Scientist: The target is glutaredoxin: MPAVRMYSTRICPYCMMAERLLNQKGVQVEKILIDHDREQMQKMIELTQRRTVPQIFIGEYHVGGYDDLVALEVAGKLDELLKAD

The starting binder is a nanobody: QVQLQESGGGLVQAGGSLRLSCAASGRTFSLGLMGWYRQAPGKEREFVATILNNGGTEYADSVKGRFTISRDNAKNTVYLQMNSLKPEDTAVYYCAADNNKGGEMPVFPEDLDYWGQGTQVTVSS

Structure prediction before any mutation:
């Protein structure tokens, strides 16, 4: 099972919903809290070219935000990504 | 272009209830979220509750079980029902909204696209 990481803030409804969806799949999400960590915020911007949260990674694959995660689930692709190592 | 107007604040005794309203006007169909923040004197503005355009809700831990956010889409209005009020709930309550960004939001609350002017809630002991 690949590592699942999510750039997040302490107050982020979309982040909470994304984590809930991933938890329902049996995934432990590594949350990277950036609202008080400028280095991690800069890394997120460099990796994604976005200044918004959540930014979700499954292994090295950049999923994007909550709507992107839901689109993978609706398309039946999320389970495939979570199983790939 | 969205304008937000809060109403329903006031003075209430501890244990009491208030319902705040936030009426949105303008291009409200573009919104992805609406929510409530509050700021007590000398403190940072803090998250209270949010409702997403898909109906999802989230609450600050300090208000879970006491506050309920809801939306009336016909009126483009979001409500905050505040029950079992405590003196520490005393604050200016701000309505905020953000355009739909594909299930993403700014890192910092001050960067949300739209803010109301606030309504005072005072809870006396």
């Amino acid at each position: 099972m690949p590592a699942v990481r999510m750039y997040s803030t302490r107050i982020c409804p979309y982040c909470m919903m994304a984590e809930r969806l991933l938890n329902q799949k049996g995934v432990q999400v590594e949350k990277i809290l950036i609202d008080h960590d400028r280095e991690q915020m800069q890394k997120m911007i460099e990796l994604t070219q976005r200044r918004t949260v959540p930014q979700i990674f499954i292994g090295e694959y950049h999923v994007g935000g909550y709507d992107d995660l839901v689109a993978l689930e609706v398309a039946g692709k999320l389970d495939e990504l979570l199983k790939a190592d | 272009q969205v304008q937000l107007q809060e109403s329903g604040g006031g003075l209430v005794q501890a244990g009491g209830s208030l319902r705040l309203s936030c009426a949105a006007s303008g291009r409200t169909f573009s919104l992805g979220l609406m929510g409530w923040y509050r700021q007590a004197p000398g403190k940072e503005r803090e998250f209270v509750a949010t409702i997403l355009n898909n109906g999802g809700t989230e609450y600050a831990d300090s208000v879970k079980g006491r506050f309920t956010i809801s939306r009336d889409n016909a009126k483009n209005t979001v409500y905050l029902q505040m029950n079992s009020l405590k003196p520490e709930d005393t604050a200016v309550y701000y309505c905020a909204a953000d355009n739909n960004k594909g299930g993403e939001m700014p890192v910092f609350p001050e960067d949300l696209d739209y803010w109301g002017q606030g309504t005072q809630v005072t809870v006396s002991s």

Where do they meet?

Colleague: The nanobody's CDR1 and CDR2 loops cover a target helix bearing Pro13, Tyr14 and Met17. CDR3 runs from target Tyr66 and Asp67 past Val53 to Ile34 and Met41. Numbering is sequential along each chain, not an antibody scheme. Mutations are always in the binder, and the partners they touch are target residues. All structures and outcomes here are computed predictions, not assay measurements.

Scientist: Take L52D+G56R+E58D+G103S. Leu52 rests on Tyr14 and Met17, Gly56 grazes Met17, Glu58 pairs with Arg20, and Gly103's backbone hydrogen-bonds to Tyr66 and Asp67. What happens?

Colleague: Predicted affinity falls sharply. The pose shifts: Asp52 moves to Ile11, Arg56 meets Met16, Asp58 pairs with Arg10, and Ser103 loses the Tyr66 bond. Putting charge against a hydrophobic patch may contribute.

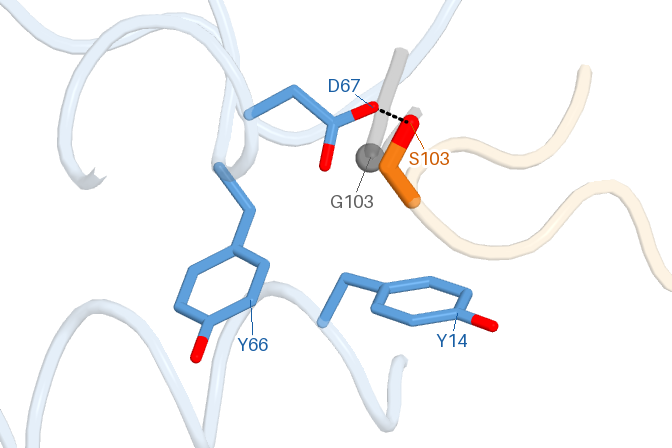
G103S beside target Tyr14, Tyr66 and Asp67, with the old residue gray, the new orange and the target's blue. Dashes in these pictures mark polar contacts in a single prediction; only those that persist from model to model count as bonds in the text.

Scientist: And E104W+M105W+V107K? Glu104 forms a salt bridge with Arg50, Met105 lies along Cys12, Pro13 and Tyr14, and Val107 touches Ile34 and Met41.

Colleague: The calculation strongly disfavors it. No reliable pose emerges, so crowding by the tryptophans, or lysine's charge among nonpolar neighbors, is only a guess.

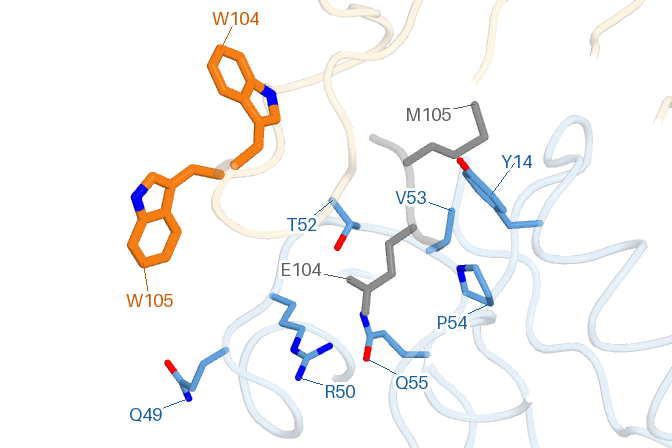
E104W and M105W, overlaid on the earlier pose, near target Tyr14, Arg50 and Val53.

Scientist: What about N53W+G56V? Asn53 has no steady partner, and Gly56 only brushes Met17.

Colleague: This is predicted to improve binding, and both mutations carry forward. Val56 settles against Met17, while Trp53 skims Tyr14. Binder Val107 also gains a backbone hydrogen bond with Arg51. Better hydrophobic coverage of the helix probably helps, though neither mutation is isolated.

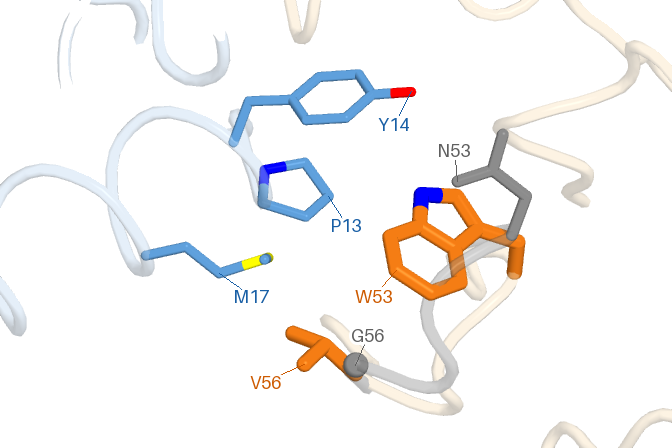
G56V and N53W near target Pro13, Tyr14 and Met17.

Scientist: How does G32L+L52Y+M105E+V107H compare? Gly32 grazes Tyr14, Leu52 covers Pro13, Tyr14 and Met17, Met105 touches Cys12 and Tyr14, and Val107 meets Ile34 and Met41.

Colleague: It is expected to reduce affinity. Leu32 reaches Tyr14 and Glu105 bonds to its backbone, but Tyr52 keeps only Pro13, and His107 trades Ile34 and Met41 for Asp35. Lost nonpolar packing may outweigh the gains.

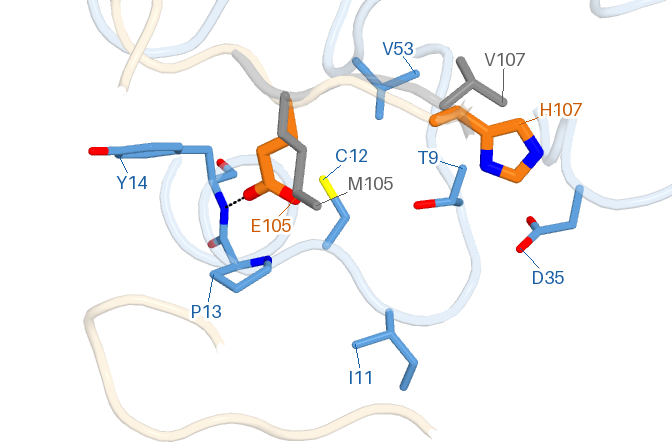
M105E and V107H near target Thr9, Cys12, Tyr14 and Asp35.

Scientist: Consider E58M+N100I+M105W. Glu58 now hydrogen-bonds to Cys12's backbone, Asn100 lightly touches Tyr14 and Asp67, and Met105 sits against Cys12 and Tyr14.

Colleague: Predicted affinity falls. Trp105 adds Ile11 and Pro13, but Met58 loses the hydrogen bond and Ile100 finds no partner. Binder Thr50 and Val56 lose their helix contacts, suggesting that local gains cost fit elsewhere.

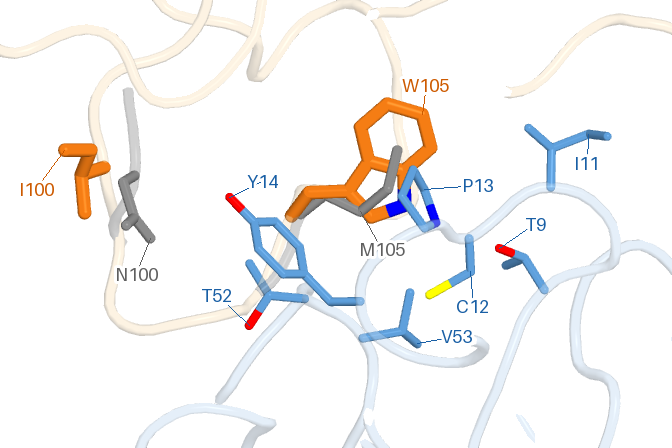
M105W and N100I near target Ile11, Cys12, Pro13 and Tyr14.

Scientist: What of G32F+E58W+G103Y+V107M? Gly32 skims Tyr14, Glu58 bonds to Cys12, Gly103 to Tyr66 and Asp67, and Val107 contacts Ile34 and Met41.

Colleague: That candidate is predicted to impair binding severely. Its placement is too uncertain for contacts to explain why, although every replacement adds bulk.

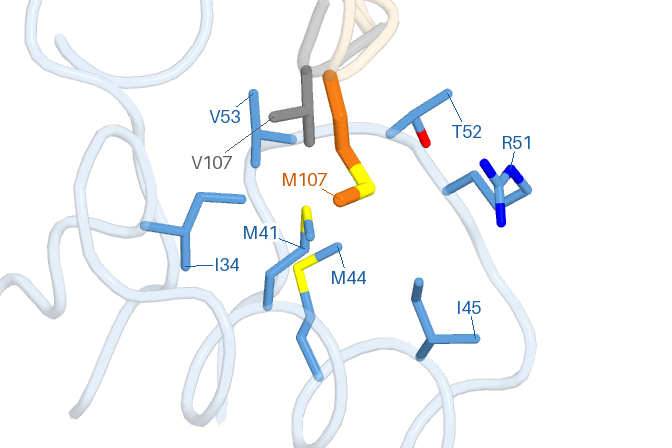
V107M among target Ile34, Met41, Met44 and Val53.

Scientist: And E58L+E104W+M105Y+V107I? Glu58 bonds to Cys12, and Glu104 to Arg50, Thr52 and Gln55. Met105 touches Cys12 and Tyr14, and Val107 touches Ile34 and Met41.

Colleague: It is heavily disfavored by the calculation. Ile107 packs more widely, but Leu58 and Trp104 give up those polar bonds, and Tyr105 exchanges Tyr14 for Pro13. Adjacent aromatic rings may suit this stretch poorly.

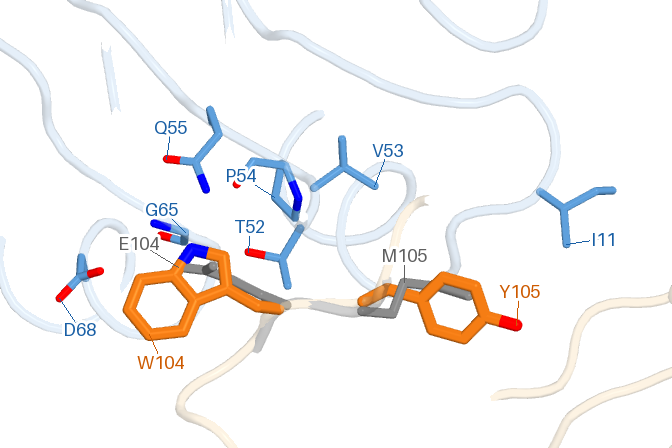
E104W and M105Y near target Thr52, Val53, Pro54 and Gly65.

Scientist: How about E58A+G102N+E104L? The glutamates have those same partners, and Gly102 pairs backbone to backbone with Asp67.

Colleague: Predicted affinity is essentially unchanged, so the best design so far stands. Ala58 hardly reaches the target, Asn102 keeps the backbone bond, and Leu104 lies against Thr52, Val53, Pro54 and Gly65. That packing, with relief of repulsion from target Asp68, may offset the lost polar bonds.

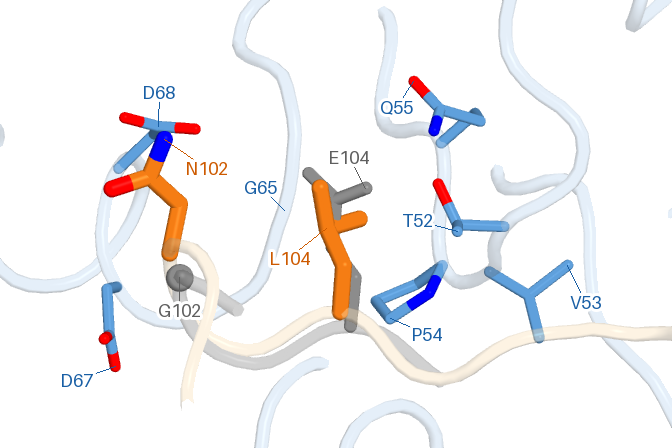
E104L and G102N near target Thr52, Gly65, Asp67 and Asp68.

Scientist: Take L52V+E58G+G102N+V107I. Leu52 covers Pro13, Tyr14 and Met17, Glu58 bonds to Cys12, Gly102 to Asp67, and Val107 meets Thr9, Ile34 and Met41.

Colleague: Predicted affinity rises, making this the best design so far. Ile107 leaves Thr9 but adds packing with Arg51, Thr52 and Val53, and Asn102's backbone also bonds to Tyr66. Val52 loses Met17, and Gly58 makes little contact. A closer CDR3 fit plausibly outweighs those losses, though the mutations share the credit.

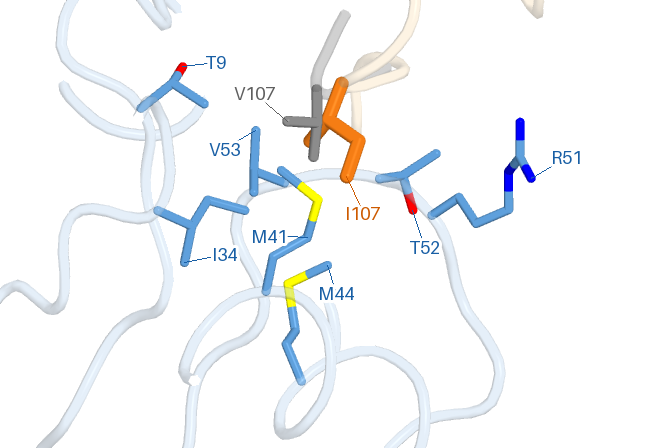
V107I among target Ile34, Met41, Arg51, Thr52 and Val53.

Scientist: What does L31I+V52L do? Leu31 has no lasting contact, and Val52 touches Pro13 and Tyr14.

Colleague: The calculation finds little difference, and neither is kept. Ile31 remains unengaged and Leu52 has valine's partners, so the longer side chain apparently adds little here.

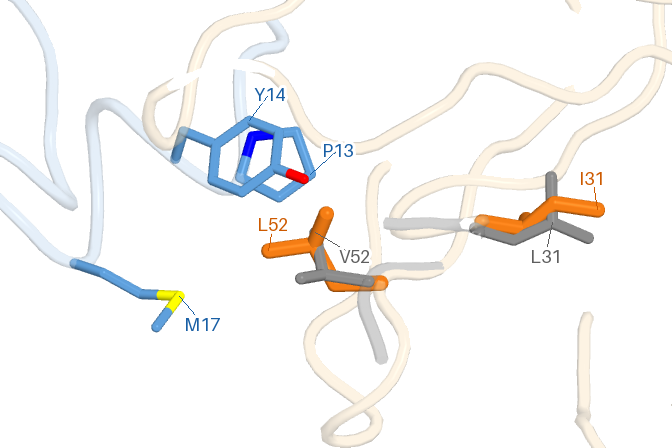
V52L and L31I with target Pro13, Tyr14 and Met17.

Scientist: And L31I+V52L+L112W? Val52 again starts on Pro13 and Tyr14, while Leu112, like Leu31, has no steady partner.

Colleague: This is expected to enhance affinity, and all three carry forward. Leu52 now reaches Met17 too. Comparison with the previous candidate points to L112W, yet Trp112 makes no steady target contact. An indirect effect on loop shape is possible, but the contacts don't establish it.

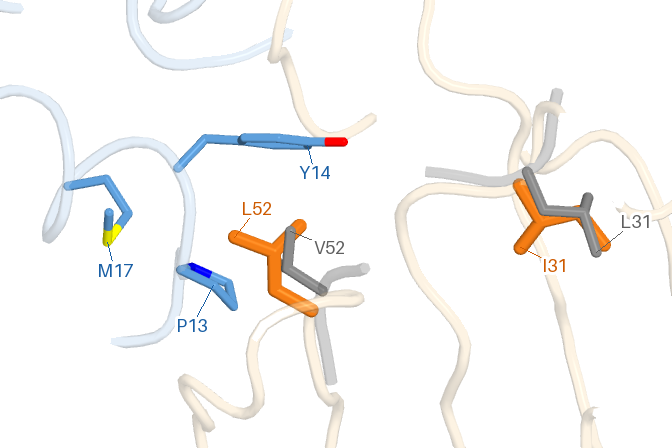
V52L and L31I near target Pro13, Tyr14 and Met17.

Scientist: What about L52D+G58Y? Leu52 spans Pro13, Tyr14 and Met17, and Gly58 brushes Ile11 and Pro13.

Colleague: Predicted affinity falls steeply. Tyr58 rests on Ile11, Pro13 and Met16, but Asp52 retains only Pro13. A short, charged side chain probably cannot replace leucine on this hydrophobic surface, though tyrosine may contribute to the loss.

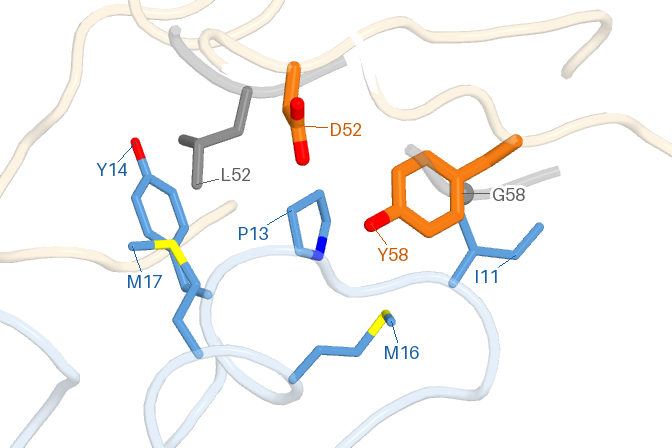
G58Y and L52D near target Ile11, Pro13, Met16 and Met17.

Scientist: Consider G103Y+E104T+M105Q. Gly103 bonds to Tyr66 and Asp67, Glu104 to Arg50, Thr52 and Gln55, and Met105 now touches Ile11 and Cys12.

Colleague: These are predicted to impair binding greatly. Tyr103 gains packing but loses glycine's backbone bonds, Thr104 merely touches Thr52, and Gln105 swaps packing for a bond to Ile11's backbone. Disruption of the loop's polar network is the likely cost.

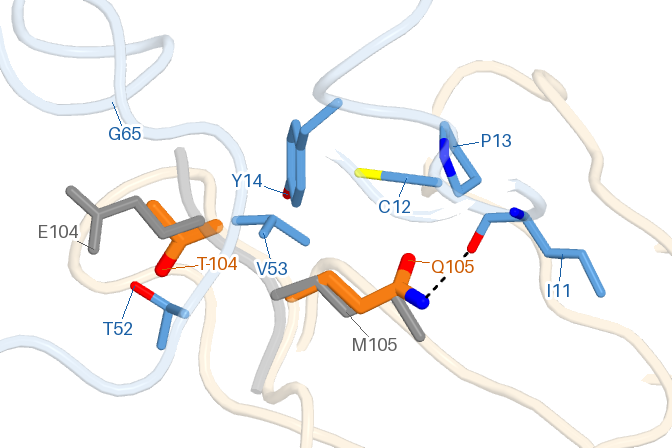
E104T and M105Q near target Ile11, Cys12, Thr52 and Val53.

Scientist: How does Y59L+I107W+D111S fare? Tyr59 grazes Ile11, Ile107 nestles among Ile34, Met41, Arg51, Thr52 and Val53, and Asp111 forms a salt bridge with Arg51.

Colleague: The calculation disfavors it by a wide margin. Leu59 still grazes Ile11, but Trp107 stops packing against Arg51, Thr52 and Val53. Ser111 loses the salt bridge, as does binder Glu110. Both poorer fit and lost charge pairing could matter.

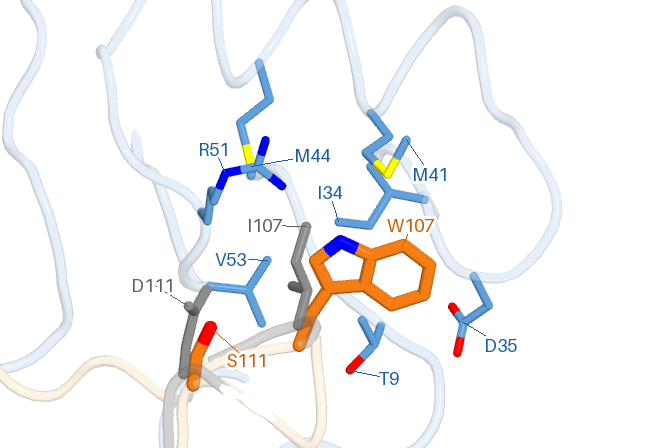
I107W and D111S near target Ile34, Asp35, Met41 and Arg51.

Scientist: And N54I+G103I? Asn54 just reaches Met17, and Gly103 has its backbone bonds to Tyr66 and Asp67.

Colleague: The pair is expected to reduce affinity substantially. Ile54 meets Met17 and Ile103 touches Tyr14, Tyr66 and Asp67, but glycine's bonds disappear, along with binder Asn102's bond to Tyr66. A side chain at 103 probably holds the loop away from the target backbone.

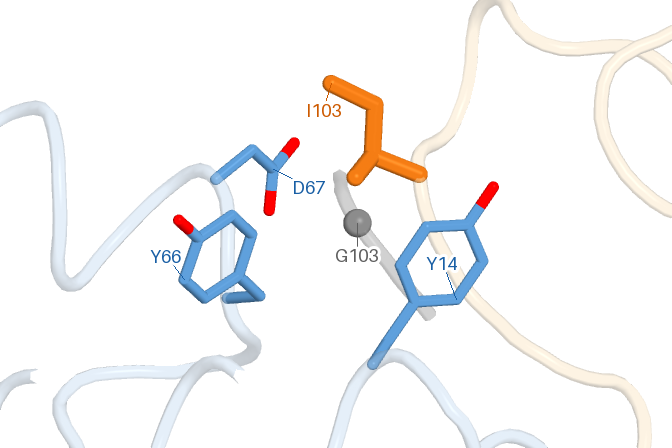
G103I beside target Tyr14, Tyr66 and Asp67.

Scientist: What of N100R+M105I+I107S? Asn100 now hydrogen-bonds to Tyr14 and Asp67, Met105 contacts Ile11 and Cys12, and Ile107 occupies the pocket by Ile34, Met41 and Val53.

Colleague: Here predicted affinity falls. Arg100 trades its bonds for contact with Thr52, and Ile105 lies against Cys12, Tyr14 and Val53. Ser107 bonds to Arg51's backbone but loses the pocket packing, which likely adds to the cost.

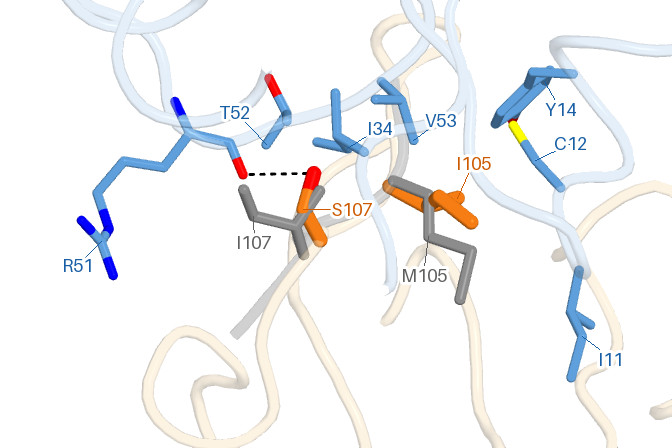
I107S and M105I near target Cys12, Ile34, Arg51 and Val53.

Scientist: And L52D+G58S+G103A? Leu52 covers Pro13, Tyr14 and Met17, Gly58 skims Ile11 and Pro13, and Gly103 bonds to Tyr66 and Asp67.

Colleague: It is strongly disfavored by the calculation. Ser58 bonds to Cys12's backbone, but Asp52 scarcely contacts the helix. Ala103 keeps the Tyr66 bond and loses the Asp67 one, while binder Asn100 loses its hydrogen bonds. Uncovering the helix and crowding the loop may both contribute.

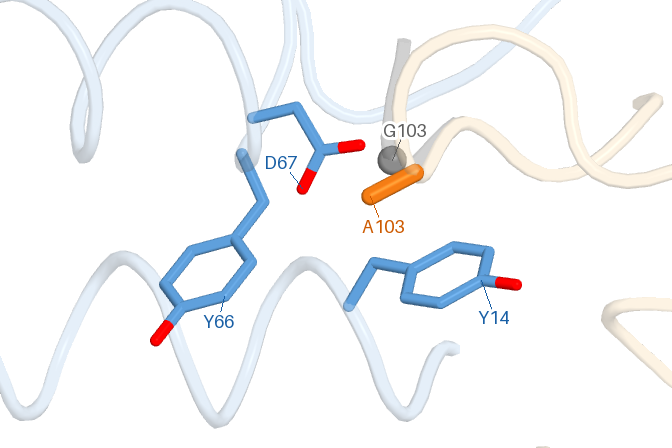
G103A beside target Tyr14, Tyr66 and Asp67.

Scientist: Which design is best overall?

Colleague: The one carrying L31I+N53W+G56V+E58G+G102N+V107I+L112W. The calculation greatly favors it over the start and models its interface confidently. Its sequence is: QVQLQESGGGLVQAGGSLRLSCAASGRTFSIGLMGWYRQAPGKEREFVATILWNGVTGYADSVKGRFTISRDNAKNTVYLQMNSLKPEDTAVYYCAADNNKNGEMPIFPEDWDYWGQGTQVTVSS

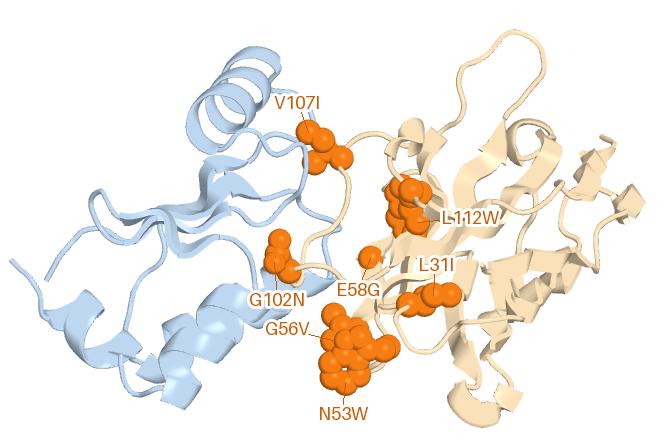
The whole final complex, with the target pale blue, the binder pale orange and side chains that differ from the start as orange spheres.

Scientist: So what does this target want from a binder?

Colleague: The predictions favor aliphatic side chains in two places: binder Leu52 and Val56 over the target helix around Pro13 and Met17, and binder Ile107 in the pocket by target Ile34, Met41 and Val53. They also favor close backbone pairing, with binder Asn102 and Gly103 against target Tyr66 and Asp67, and flexible, nonpolar Met105 bonded to target Val53. Binder Asn100 adds hydrogen bonds, while Glu104, Glu110 and Asp111 complement target Arg50 and Arg51. Leucine at binder 104 appears tolerable in one combination, and position 58 can be small.

Since mutations come in groups, the cautions are inferences. The predictions disfavor candidates with aspartate at binder 52, any side chain at 103, tryptophan at 104, any of the replacements tried for Met105, or a polar or oversized residue at 107.